Engineer: A glutamine on one of the target's loops faces both CDR2 and CDR3 of the starting nanobody. The target is an Andreprotia-type sequence, annotated as polyketide cyclase / dehydrase and lipid transport protein from Andreprevotia, possibly a single domain.

Target: MYRYQIETQVSATPAQLFAAKLNIADWPRWDQGLEATGIDVPVQEGAAFWLRPQGGPTVRMLIETLIAPHCFSDVAVLMGARLRTRSEFIANAQGTLVRETLECWGPLAWLWNRLLVRKLAAGAADEIRTFAGYVVAQS

Starting nanobody: QVQLQESGGGLVQPGGSLRLSCAASGDTSSINALGWYRQSPGKQRELVATIKKSGTTYHVYSVKGRFTISRENAKNAWYLQMNSLKPEDTGVYYCHARLFFFDRSWGQGTQVTVSS

Analyst: That glutamine is the target's Gln32, with each chain numbered sequentially rather than by an antibody scheme. Every structure and outcome here is a computed prediction, not an assay result. Each variant is compared with the parent, the best design so far.

Engineer: What does Lys52Arg + Phe100Leu + Arg104Ser do to the nanobody?

Analyst: Predicted affinity decreases sharply. In CDR2, Arg52 keeps the hydrogen bonds to the target's backbone and pairs with its Glu35, but stops packing against Gln32 and Gln54. In CDR3, Leu100 meets target Gly55, while Ser104 loses the salt bridge to target Glu127.

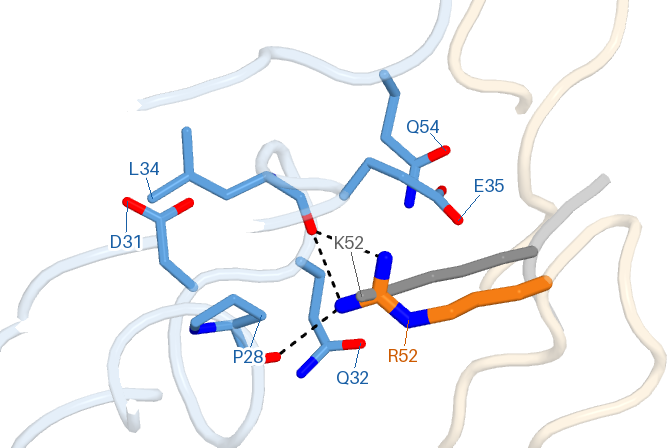
Lys52Arg, with the old side chain gray, the new one orange and target residues, including Pro28, Leu34 and Glu35, blue. In every panel, a dashed line is a polar contact in that particular model; a bond that most other predictions lack is treated as absent in the text.

Engineer: And Phe100Gly + Phe102Pro + Arg104Met?

Analyst: This is predicted to be very damaging. Phe102 rests on the target's hydrophobic Pro53, Leu116 and Leu120, and of these, proline reaches only Leu116. Neutral Met104 cannot pair with target Glu127, and Gly100 hardly reaches the target.

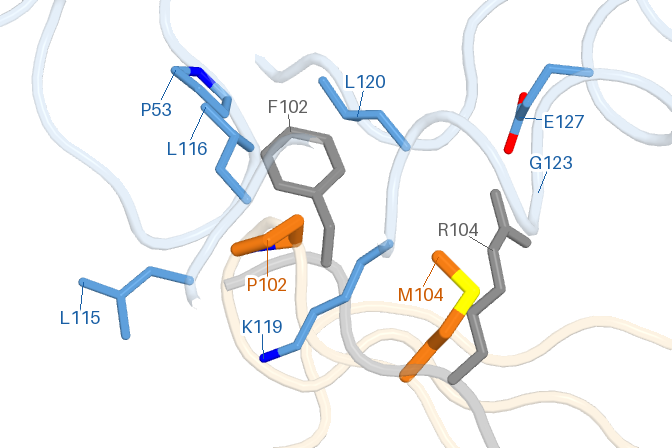
Phe102Pro + Arg104Met near target Pro53, Leu116, Leu120 and Glu127.

Engineer: What about Asn32Leu + Arg98Phe + Asp103Gly?

Analyst: The variant is less likely to bind, by the model. Leu32 in CDR1 stays against target Gln54, but Phe98 and Gly103 give up salt bridges to target Glu127 and Lys119. The nanobody shifts, and its framework Arg45 parts from target Asp126.

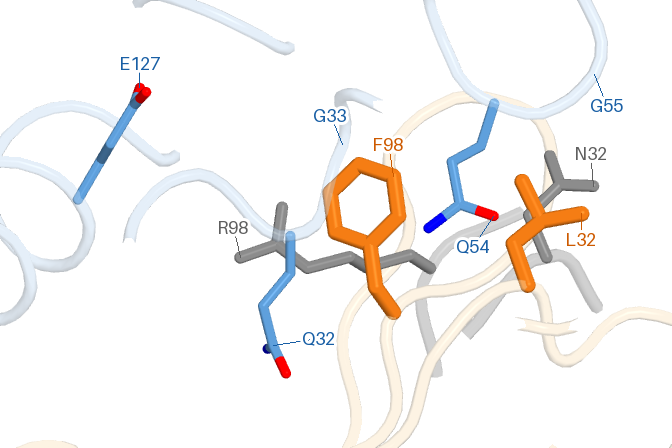
Arg98Phe + Asn32Leu near target Gln32, Gly33, Gln54 and Glu127.

Engineer: How does Leu34Met fare?

Analyst: It is predicted to be advantageous and joins the parent. Neither side chain holds a steady target contact, so the effect is probably indirect. Elsewhere, binder Tyr58 gains packing against target Thr130, and Arg104 a salt bridge to target Asp126.

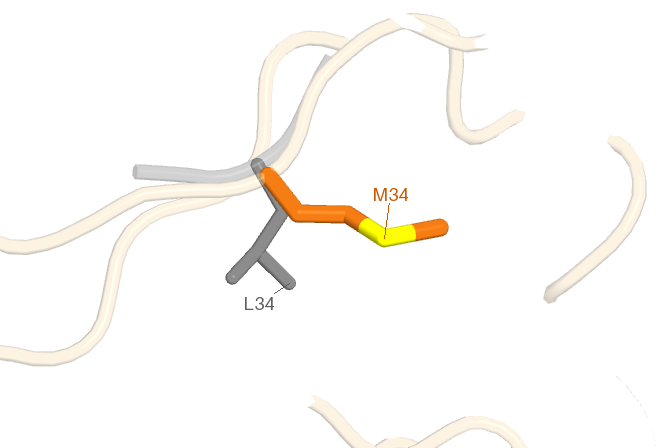
Leu34Met, with no target residue near enough to draw.

Engineer: Thr56Ser + Arg98Phe + Phe101Gly?

Analyst: Predicted affinity decreases steeply. Phe98 drops the bridge to target Glu127, and binder Phe102 loses target Leu120. Position 56 has no steady contact either way, while Gly101 hydrogen-bonds to target Lys119 through its backbone.

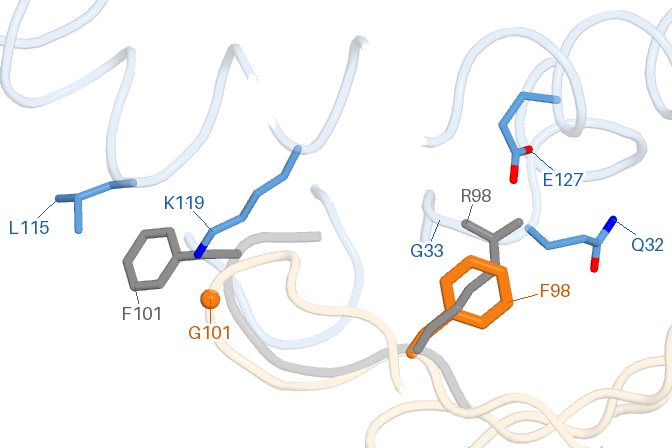
Arg98Phe + Phe101Gly near target Gln32, Lys119 and Glu127.

Engineer: What happens with Thr50His + Tyr58Arg + Asp103Ile?

Analyst: The set is predicted to be very harmful, and no reliable binding arrangement emerges. In the parent, Thr50 and Tyr58 lie against target Gln32, and Asp103 pairs with target Lys119. Crowding or the lost charge pair could be responsible.

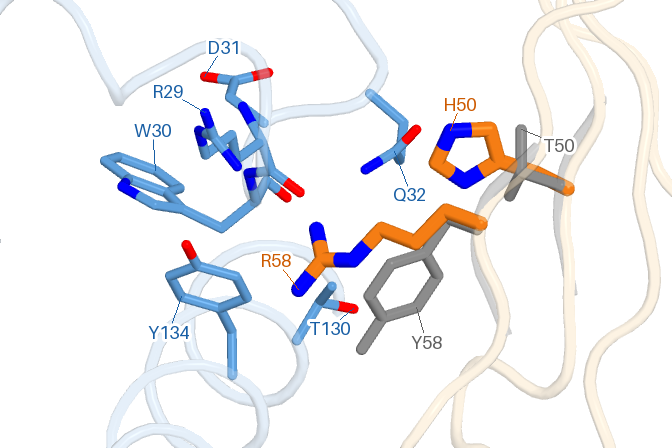
Tyr58Arg + Thr50His laid onto the parent's pose, near target Arg29, Gln32 and Thr130.

Engineer: And Asn32Phe + Phe100Leu + Phe102Met?

Analyst: Binding is much less likely, by the model. Phe32 loses the asparagine's hydrogen bond to target Gln54, and Leu100 leans on target Gly55. Met102 keeps the target's leucines but not its Gly33 or Pro53, suggesting that a broad ring covers this patch better.

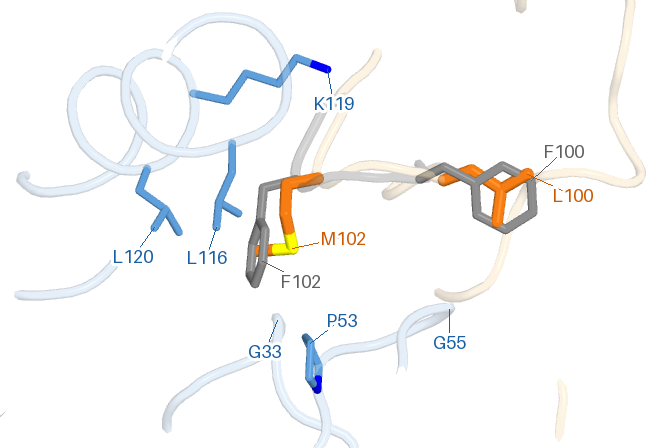
Phe102Met + Phe100Leu near target Pro53, Gly55, Leu116 and Leu120.

Engineer: What of Asn32Leu + Lys53Arg + Phe100Arg?

Analyst: Predicted affinity increases, and all three pass into the parent. Leu32 trades a hydrogen bond for packing across target Gln54 and Gly55, and binder Thr50 hydrogen-bonds to target Gln32. Neither arginine makes a lasting contact, and no single substitution can be credited.

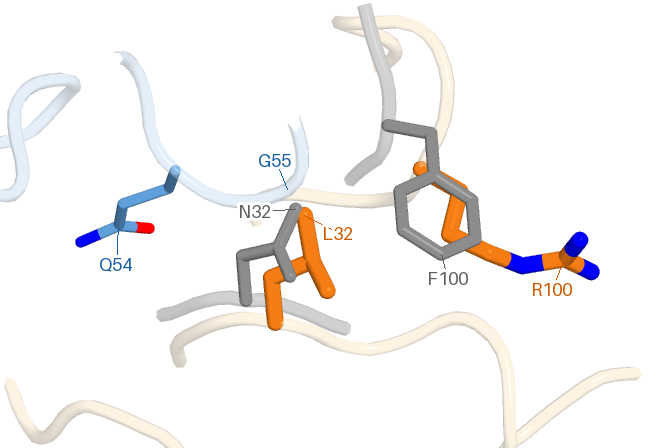
Asn32Leu + Phe100Arg near target Gln54 and Gly55.

Engineer: How about Tyr58Phe + Arg98Ser + Arg104Gly?

Analyst: These are predicted to be severely damaging, and the model cannot place the nanobody with confidence. Both arginines that pair with target Glu127 are gone, which plausibly matters more than the hydroxyl lost from Tyr58.

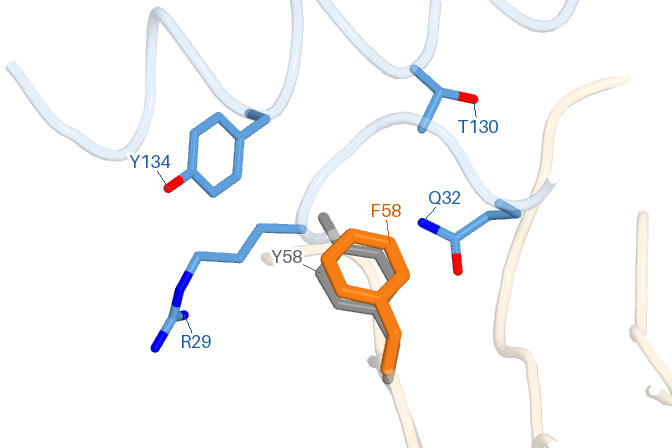
Tyr58Phe near target Arg29, Gln32, Thr130 and Tyr134.

Engineer: Phe101Gly alone?

Analyst: It is predicted to be tolerated, with no clear gain, so the parent stays. The hydrogen bond to target Lys119 comes from the binder's backbone and survives, so the ring appears dispensable.

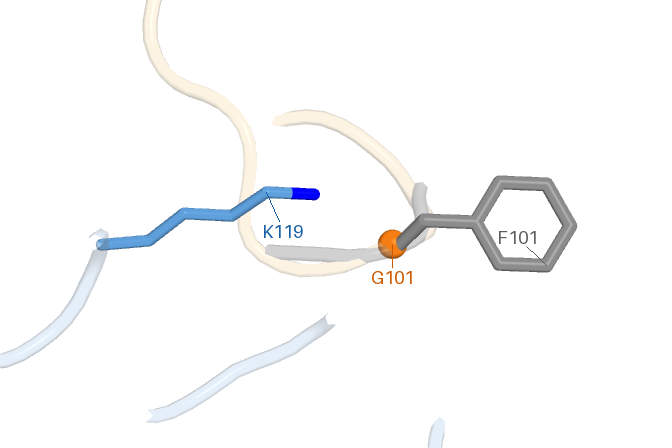
Phe101Gly beside target Lys119.

Engineer: What does Leu32Ile + Lys52Tyr + Arg98Phe give?

Analyst: A large decrease in predicted affinity. Ile32 loses target Gly55, and Tyr52 bonds to the backbone of target Arg29 instead of Leu34. Phe98 covers target Gln32 and Gly33 but leaves Glu127 with one partner fewer.

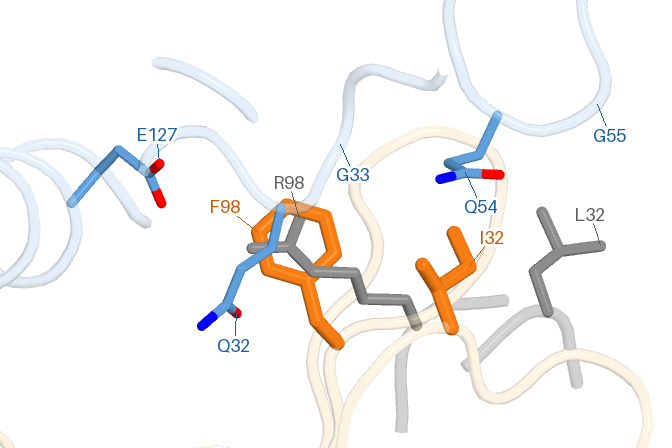
Arg98Phe + Leu32Ile near target Gln32, Gly33, Gln54 and Glu127.

Engineer: And Thr50Leu + Arg98Lys + Phe102Met?

Analyst: The combination is predicted to be very harmful. Leu50 cannot hydrogen-bond to target Gln32 as threonine does. Lys98 keeps the Glu127 bridge but leaves Gln32, and Met102 moves from target Pro53 and Leu116 to Lys119 and Leu120. Preserving the charge pair is apparently not enough.

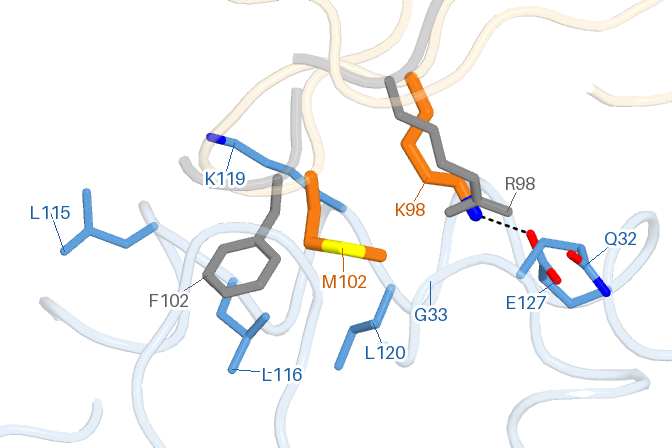
Phe102Met + Arg98Lys near target Gln32, Leu116, Leu120 and Glu127.

Engineer: What about Thr28Val + Thr56Ser + Arg98Leu?

Analyst: This variant is less likely to bind, by the model. Positions 28 and 56 make no steady contact before or after. Suspicion falls on Leu98, which loses the bridge to target Glu127 and only grazes the Gln32 loop.

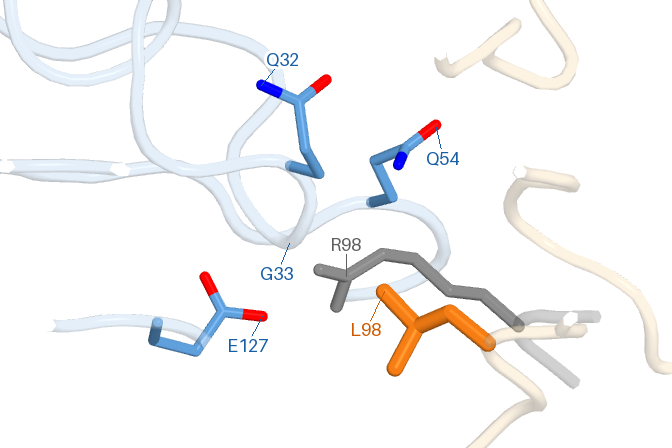
Arg98Leu near target Gln32, Gly33, Gln54 and Glu127.

Engineer: Tyr58Gln + Arg98Asn + Asp103Ile?

Analyst: Predicted affinity decreases greatly, with no dependable pose. Two large side chains that rest on target Gln32 shrink, and the charges facing target Glu127 and Lys119 disappear. Their separate costs cannot be told apart.

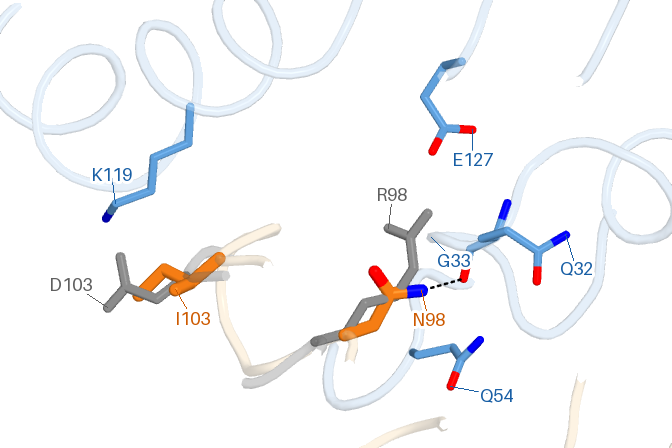
Arg98Asn + Asp103Ile near target Gln32, Lys119 and Glu127.

Engineer: How does Arg98Phe + Phe101Gly + Asp103Gly fare?

Analyst: It is predicted to be helpful and becomes the parent. The bridges from 98 and 103 go, and Gly101 only brushes target Lys119, but the nanobody shifts. Phe98 lies on target Gln32 and Gly33, binder Ala33 joins it on Gln32, and framework Tyr37 moves from target Asp126 to Thr130. Arg98Phe + Asp103Gly also accompanies a shift in an earlier, poorer variant, so the benefit seems to depend on the surrounding sequence.

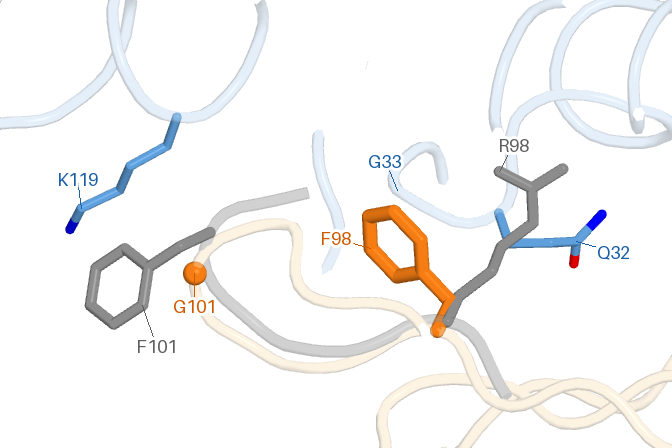
Arg98Phe + Phe101Gly near target Gln32, Gly33 and Lys119, with the old binder laid onto the new pose.

Engineer: And Ala33Gln + Thr50Gln + Phe98Ser?

Analyst: These are predicted to be highly damaging, leaving no trustworthy pose. All three original side chains pack against target Gln32. The glutamines may crowd it, while serine removes the ring.

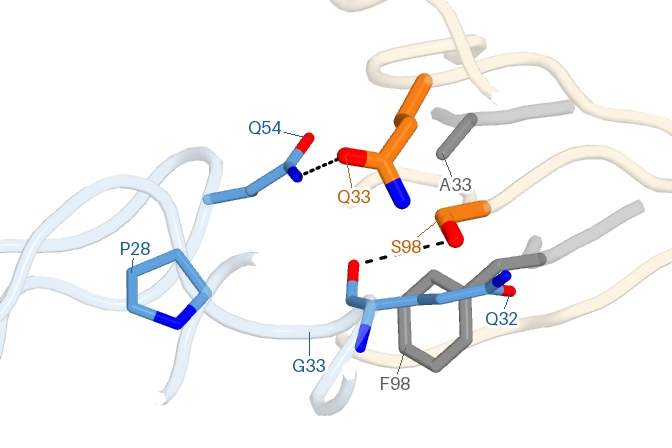
Phe98Ser + Ala33Gln near target Pro28, Gln32, Gly33 and Gln54.

Engineer: Which design is best overall?

Analyst: The one carrying Asn32Leu + Leu34Met + Lys53Arg + Arg98Phe + Phe100Arg + Phe101Gly + Asp103Gly. It is predicted to bind far better than the start, with a confidently modelled interface.

Final nanobody: QVQLQESGGGLVQPGGSLRLSCAASGDTSSILAMGWYRQSPGKQRELVATIKRSGTTYHVYSVKGRFTISRENAKNAWYLQMNSLKPEDTGVYYCHAFLRGFGRSWGQGTQVTVSS

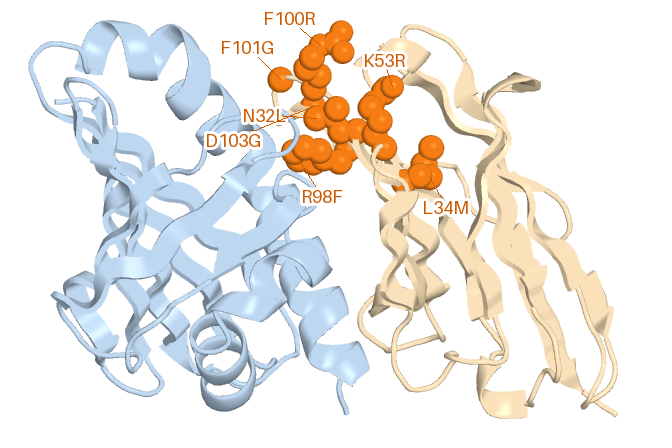
The final complex, with the target pale blue, the binder pale orange and side chains that differ from the start as orange spheres.

Engineer: What does this target want from a binder?

Analyst: The predictions favor a close fit around its Gln32 loop: small Ala33 and Thr50, Phe98 over the loop, and Lys52 bonding to the backbone of target Pro28 and Leu34. Binder Leu32 covers target Gln54.

Along the target's helices, they favor aromatic Phe102 against Leu116 and Leu120, positive Arg104 at acidic Asp126 and Glu127, and Tyr58 packing against Arg29 and Tyr134 while hydrogen-bonding to Gln138. Framework Tyr37, Gln44, Leu47 and Trp106 extend the interface.

They disfavor enlarging binder position 50, replacing Lys52, Tyr58 or Phe102, neutralizing 104, and putting a small polar residue at 98. Those warnings all come from combined substitutions, so each is an inference. Position 101 appears to need no side chain.